Interviewer: What surface of the target does this nanobody cover?

Designer: A largely helical face of BetI, an HTH-type transcriptional regulator from Hyphomicrobiales, where methionines and aromatic side chains lie among charged and polar ones.

Interviewer: The target sequence is: MAKRSIKEMRRDELMDAAIEVIGEVGLVNATVAAIAGKAGMSAGLVNHYFDSKQELLALAMRNLSNLFRKDILDILPADATPGERLRAIVDGSFSPQHFRGAKREAWMQFMMASQSEPAIRHLMRVTGARFVSNIRYAVKGLVPESEIDDVADGIAAMIDGFFWQIAADYDEEDFERARRICWRYVCLVIPSAGSAGQTARAVP

The starting nanobody is: QLQLVESGGGLVQAGGSMRLSCAASGSVSRYLIGWHRQAPGKQRELVAAIFAHYIKYDDSVKGRFTISRDNTKNTVYLQMNSLKVEDTAVYYCARNVFFPGYKEYWGQGTQVTVSS

A model of the two together, with the target as the first chain:
Amino acid sequence: MAKRSIKEMRRDELMDAAIEVIGEVGLVNATVAAIAGKAGMSAGLVNHYFDSKQELLALAMRNLSNLFRKDILDILPADATPGERLRAIVDGSFSPQHFRGAKREAWMQFMMASQSEPAIRHLMRVTGARFVSNIRYAVKGLVPESEIDDVADGIAAMIDGFFWQIAADYDEEDFERARRICWRYVCLVIPSAGSAGQTARAVP
Amino acid sequence: QLQLVESGGGLVQAGGSMRLSCAASGSVSRYLIGWHRQAPGKQRELVAAIFAHYIKYDDSVKGRFTISRDNTKNTVYLQMNSLKVEDTAVYYCARNVFFPGYKEYWGQGTQVTVSS
């Protein structure tokens, strides 16, 4: 009756457990057995949900990046302007819950592993490309077509610098500073972004 | 434009020591910097990486090599001790940017030759 829901819930629990184990012991020591133990399951049962350790770790990384995107998308109105989308991307990139405990450490472990693990490097490239694509979509309505790629890449690079700085050297004061500086950069390269967001939000 | 220049390579006898330097035209303090090597006929492989307080070594060099950073000189070092013939390679430093779209910036490389 609820087996489909329970199965999905167990997969989510395994992905969350994987993030926690990766944060505690690193990717190399994050065995299927350790992850199963963290989730309260047998290793044999985990292998029923995932074809390999590599698949489980890849899905854990996707889950980590999905949590990142949900903070952006959950606060956007259905008719969000391009400026509102850019603001949400900047603010959501520096949400403290992405940097708490095991999530912060898991990001660092994936980043370090990408230096030597082709599969992890590939996942980091895909994650980065999707992030830039979201920025490009928002920028498209605000600048000439010939400028979209350069402007989007600049905004992404600015966010990247602060994101990894905070991940590497956690300091709660840096969240507001990163949001403020990154948004100021957006307004310098797209002057209309600040204006459009303010006028669009006057109604409620 | 970030430029990376490796120096300090050369010929050394097995069991010896050598220090490589990676000088950057910009800051190194807030970026992942890695040392990689490529032996003849082999693929390039990571040797060591540093990012803030995080350090990673390849298992083949653990305990023998030490990566470090001097932020005032914008330089990353690789101290190589107890060198073996199999450490012979061209050594490259690299900086990675994951946004936008994971890019690698590489130095020109420096040759390290370990003689028996």

Numbering is sequential along each chain, with no antibody scheme. What is the evidence for binding?

Designer: Every structure and outcome here is computed, with no measured affinity behind it.

Interviewer: Take L32N+Y54F first. What do those binder residues touch?

Designer: L32 in CDR1 rests against target M111, M112 and Q115. Y54 in CDR2 hydrogen-bonds to target E105 and contacts M108, M112 and A168. With both mutated, predicted affinity is much lower, and no reliable pose emerges. Asparagine may suit the methionines poorly, but its effect can't be separated from the loss of the tyrosine hydroxyl.

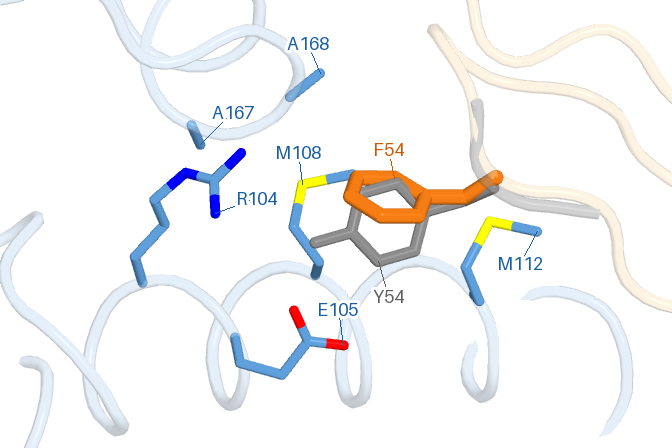
Y54F is laid onto the earlier pose near target E105, M108 and M112, with the old side chain gray, the new one orange and target residues blue. These views use one predicted model apiece and draw its polar contacts as dashes; the discussion ignores those that don't recur across predictions.

Interviewer: What about Y54K+K56M?

Designer: That replaces the same tyrosine along with binder K56, which lies against target M112. Predicted affinity decreases sharply, and the binder's placement is uncertain. A charge at position 54 probably fits badly beside the methionines, even with target E105 nearby.

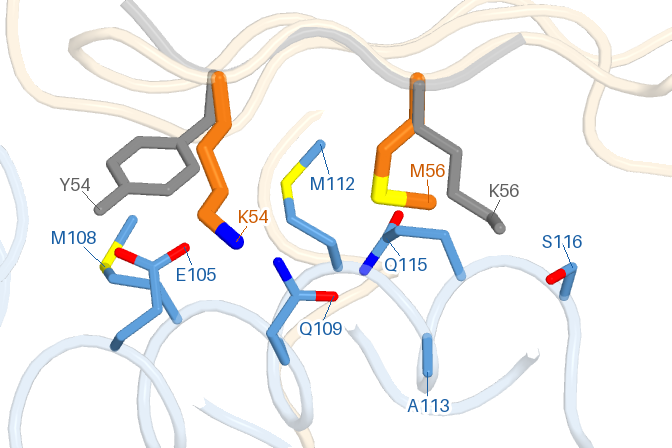
Y54K+K56M is overlaid on the earlier pose beside target E105, M108 and M112.

Interviewer: And L32D+F98M?

Designer: L32 covers the target's M111 and M112, while F98 in CDR3 contacts target M124 and W164. Predicted affinity is far lower than the starting design's, with no dependable contacts to inspect. Burying a carboxylate against methionines is likely costly, and losing the ring may add to that.

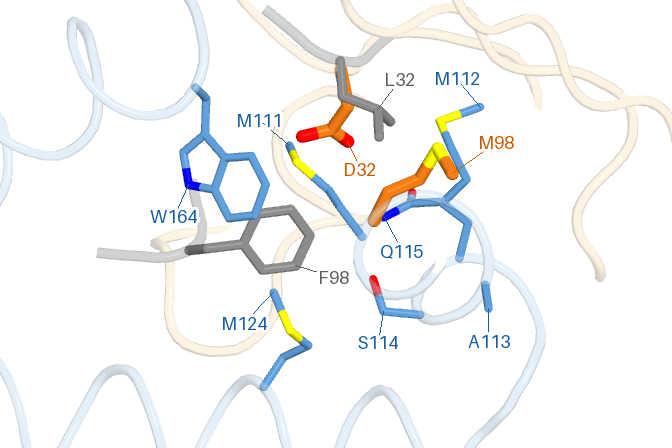
L32D+F98M is placed on the earlier pose among target M111, M112, M124 and W164.

Interviewer: How does R30H+F98L fare?

Designer: R30 in CDR1 leans on target Q165, and F98 again gives up its ring. There is a large decrease in predicted affinity, and the pose is unresolved. Leucine is still hydrophobic, so position 98 may need aromatic size or shape, though the histidine could also be responsible.

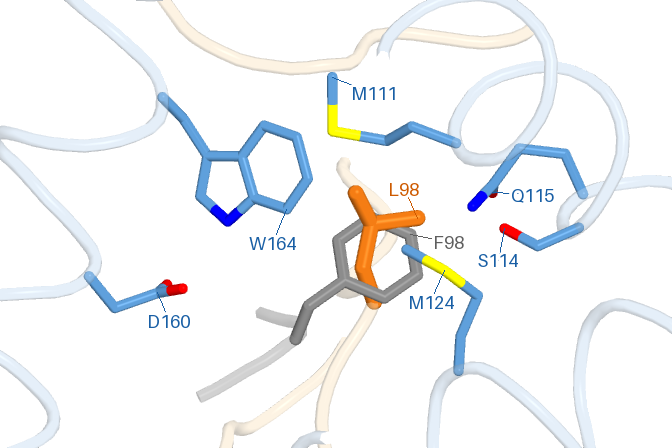
F98L is shown with target M111, M124, D160 and W164.

Interviewer: What does F51R+Y54R+P100N change?

Designer: F51 in CDR2 sits against target M108, W164 and A168, sharing a patch with binder Y54. P100 in CDR3 meets target V132 and D153. Predicted affinity is much lower, without a credible pose. I suspect the arginines bring too much charge to a mostly nonpolar patch.

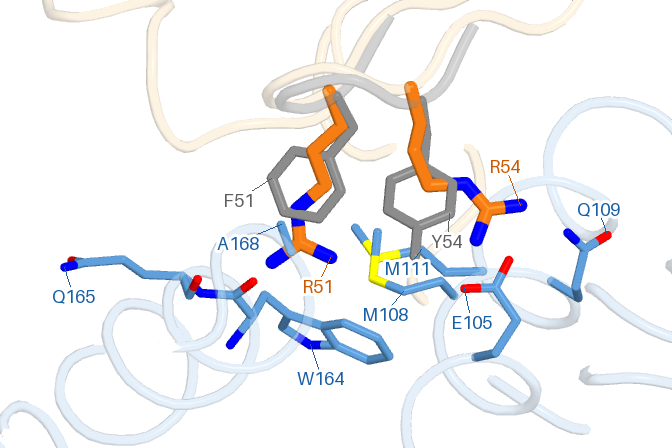
F51R+Y54R is superimposed on the earlier pose near target E105, M108 and W164.

Interviewer: And H53W+F99H+P100N?

Designer: H53 in CDR2 hydrogen-bonds to the backbone of target A168. F99, next to that CDR3 proline, touches target G128, F131 and D160. Predicted affinity decreases. The smaller, more polar histidine may replace F99 poorly, but with no trustworthy pose the cause stays open.

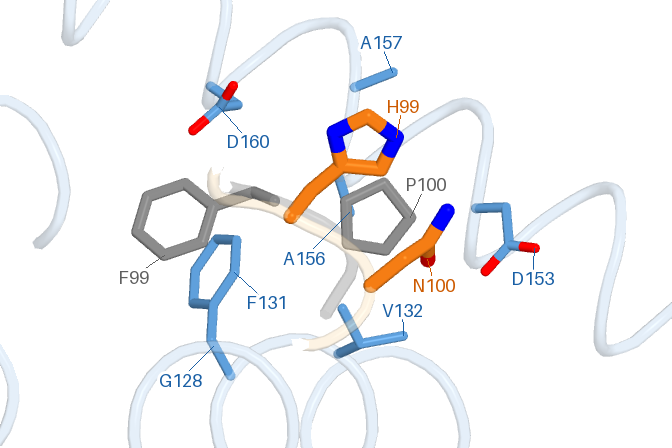
F99H+P100N appears with target G128, F131, V132, D153 and D160.

Interviewer: What happens with R30S+F51Y?

Designer: It shortens the side chain touching target Q165 and adds a hydroxyl to the ring facing target M108 and W164. Predicted affinity decreases steeply, and the complex can't be placed reliably. A buried hydroxyl without a partner could explain it, as could the lost reach at position 30. The start remains the working design.

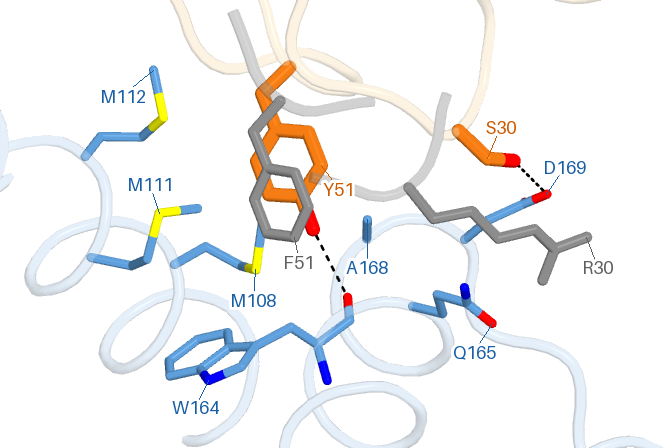
R30S+F51Y is drawn with target M108, W164, Q165 and A168.

Interviewer: How about I33M+Y102F?

Designer: I33 in CDR1 has no consistent contact with the target, and Y102 in CDR3 lies along target R121 and R125. Predicted affinity is higher, so this becomes the working design. M33 also makes no lasting contact, and F102 only grazes target D160. Target W164 now meets binder F99 in place of F98. CDR3 may be settling differently, but the contacts don't explain the gain or assign it to either mutation.

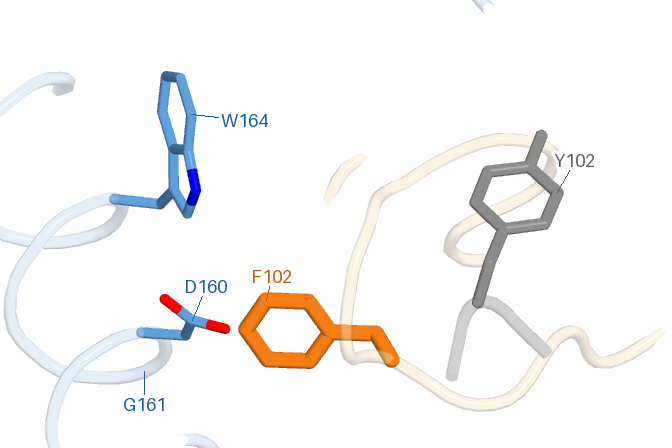
Y102F is shown near target D160, G161 and W164, with the old binder laid onto the new pose.

Interviewer: From there, what does A52V+V97A+F102D do?

Designer: A52 in CDR2 touches target A168, V97 in CDR3 has no regular target partner, and F102 brushes target D160. Predicted affinity is far lower than the working design's, with no settled pose. Repulsion between the new aspartate and D160 is plausible, although the other mutations could disturb the loops.

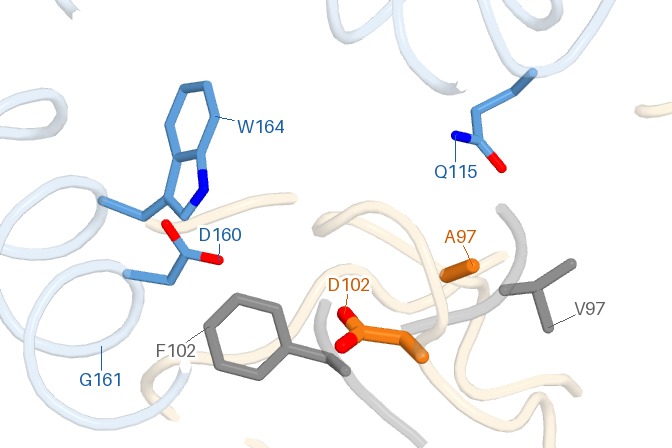
V97A+F102D appears beside target Q115, D160, G161 and W164.

Interviewer: And F98D+P100L?

Designer: In the working design, F98 rests on target Q115, and P100 just reaches target D160. Predicted affinity decreases, so neither mutation is kept. The pose shifts: binder D98 forms salt bridges with target R121 and R125, L100 meets target M124 and W164, and K56 pairs with target E117. Exposed salt bridges compete with water, so they may not repay the loss of an aromatic side chain.

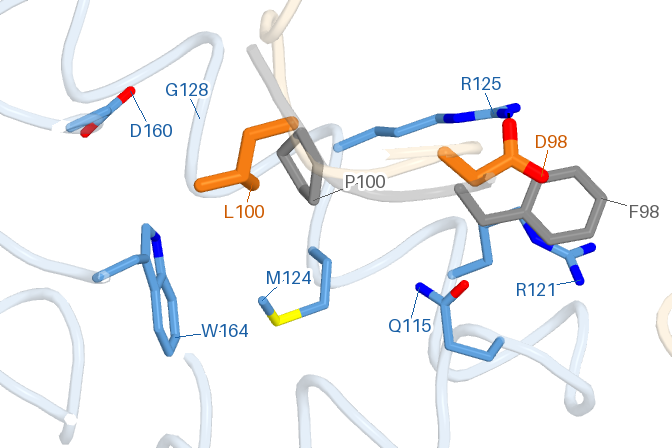
F98D+P100L is shown among target R121, M124, R125 and W164.

Interviewer: What about R30Q+F102Y?

Designer: R30 still contacts target Q165, and F102, which skims target D160, reverts to the starting tyrosine. Predicted affinity increases, and both mutations enter the working design. Q30 keeps the Q165 contact. Y102 lies against D160 and hydrogen-bonds to the backbone of target D160 and G161. Phenylalanine has no hydroxyl to make those bonds, which suggests a reason, though Q30 may contribute.

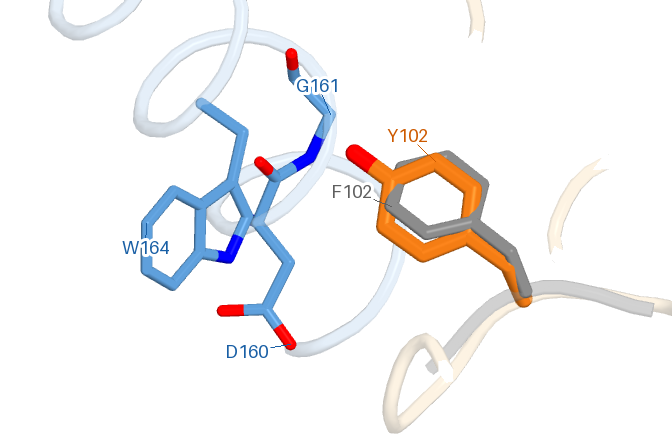
F102Y is drawn beside target D160, G161 and W164.

Interviewer: How does F51I+Y54I compare?

Designer: F51 now touches target M108, M112, W164 and A168, while Y54 contacts the same methionines and bonds to target E105. Predicted affinity is about the same, so the working design stays. In a shifted pose, I51 touches W164, and I54 covers M108, M112 and W164. Binder Q30 and Y31 reach target A157, and F98 gains a backbone hydrogen bond with target Q115, while L32 loses target M111. Nonpolar side chains seem able to stand in for these rings, perhaps helped by the contacts gained elsewhere.

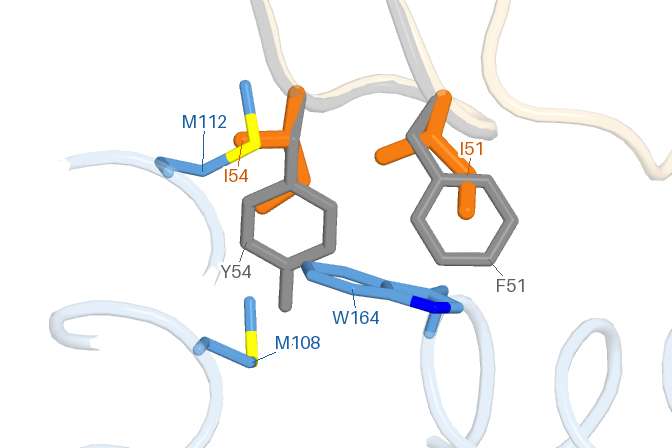
F51I+Y54I is shown with target M108, M112 and W164, the old binder overlaid on the new pose.

Interviewer: And I50R+Y54I?

Designer: I50 in CDR2 makes only glancing contact with target M112, and Y54 has its bond to target E105. Here predicted affinity is much lower. R50 still hardly reaches M112, and I54 sits against target M108, Q109 and M112. Binder H53 gains a hydrogen bond to E105 and contact with M108. Those contacts don't account for the loss. Since Y54I is tolerated alongside F51I, suspicion falls on the arginine, which may disrupt the binder's own packing.

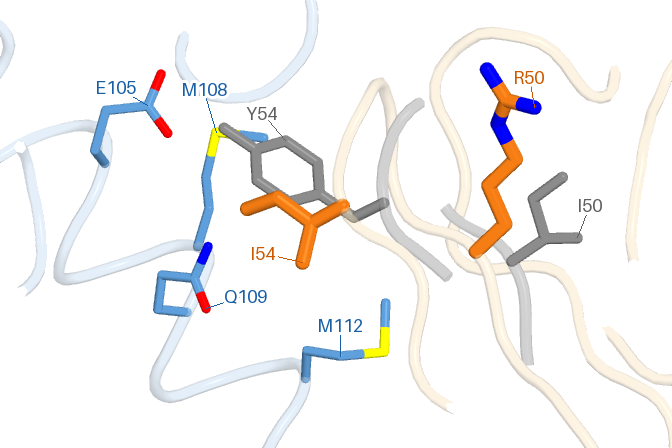
I50R+Y54I appears with target E105, M108, Q109 and M112.

Interviewer: What does Q30N+Y54L+P100S do?

Designer: Q30 touches target Q165, Y54 spans target E105, M108 and M112, and P100 now rests on target M124. Predicted affinity increases greatly, making this the working design. The pose shifts, with N30 meeting target W164 and Q165. L54 lies on target M108, Q109 and M112, while binder H53 takes over the E105 hydrogen bond and touches M108. S100 makes backbone and side-chain hydrogen bonds to target D160. Binder A49 gains target M112, whereas F51 loses target A168 and F98 loses target R121.

Serine offers a backbone NH and a hydroxyl, both absent from proline and well suited to a carboxylate, while leucine suits methionines. That may explain the gain, but no mutation is isolated.

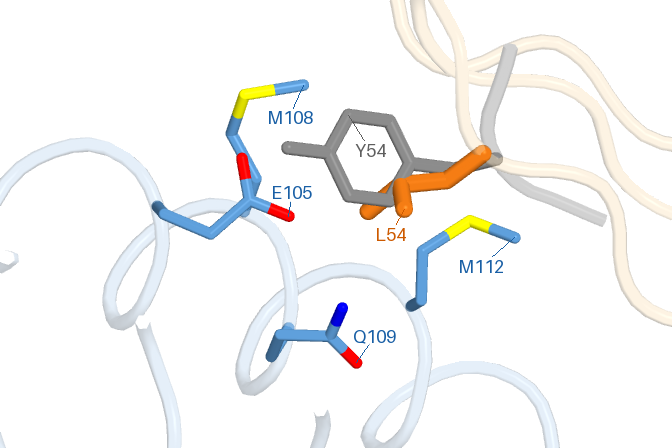
Y54L is shown against target E105, M108, Q109 and M112.

Interviewer: And F51D+F98S?

Designer: F51 now nestles among target M108, M111, M112 and W164. F98 contacts target W107, M111, M124, T127 and G128, with a backbone hydrogen bond to D160. Predicted affinity decreases sharply, no convincing pose remains, and the mutations are dropped. Small polar or charged side chains probably leave these hydrophobic surfaces poorly covered.

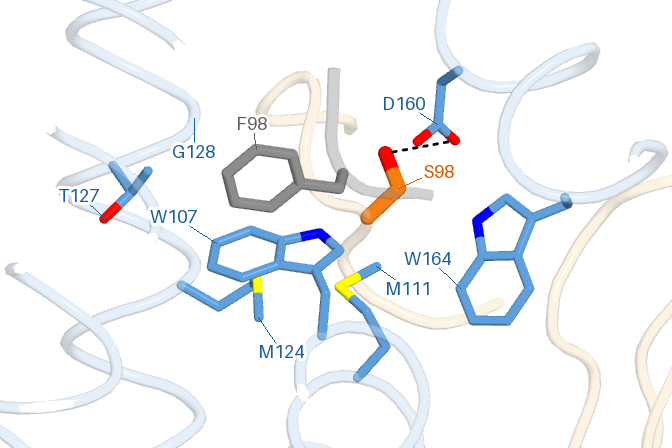
F98S is drawn among target W107, M111, M124, T127 and G128.

Interviewer: Which design ranks highest overall?

Designer: The one carrying R30N+I33M+Y54L+P100S relative to the start. Its predicted affinity is far higher, and its interface is modelled with confidence.

Its sequence is: QLQLVESGGGLVQAGGSMRLSCAASGSVSNYLMGWHRQAPGKQRELVAAIFAHLIKYDDSVKGRFTISRDNTKNTVYLQMNSLKVEDTAVYYCARNVFFSGYKEYWGQGTQVTVSS

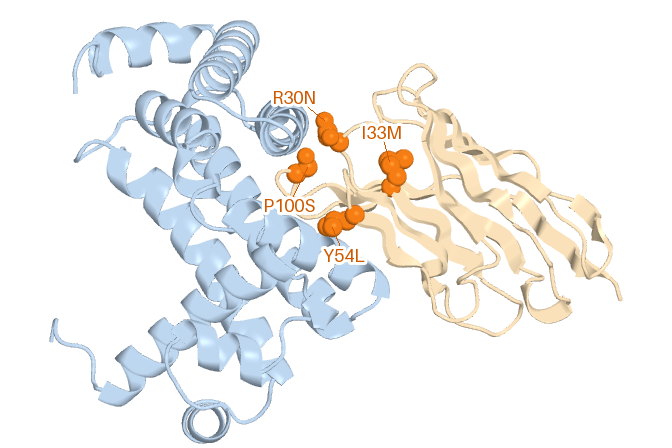
The whole final complex shows the target in pale blue and the binder in pale orange, with the side chains of R30N+I33M+Y54L+P100S as orange spheres.

Interviewer: So what does this target want from a binder?

Designer: The predictions favor nonpolar side chains at binder positions 32, 51 and 54, covering target M108, M111 and M112. In CDR3 they favor aromatic rings: F98 by target W107 and M124, F99 by target F68, F131, F163 and W164, and Y102, which in this pose hydrogen-bonds to target S114.

Polar partners complete the fit. Binder S100 and the neighbouring backbone bond to target D160, H53 to target E105, and N96 to target Q115, while the amide at position 30 sits by target Q165. Binder K103 and E104 form salt bridges with target D153 and R125, respectively.

The predictions argue against charges at positions 32, 50, 51 and 54, an acid at 102, and removing the rings at 98 or 99. Because the mutations all come in combinations, each single-position preference remains an inference.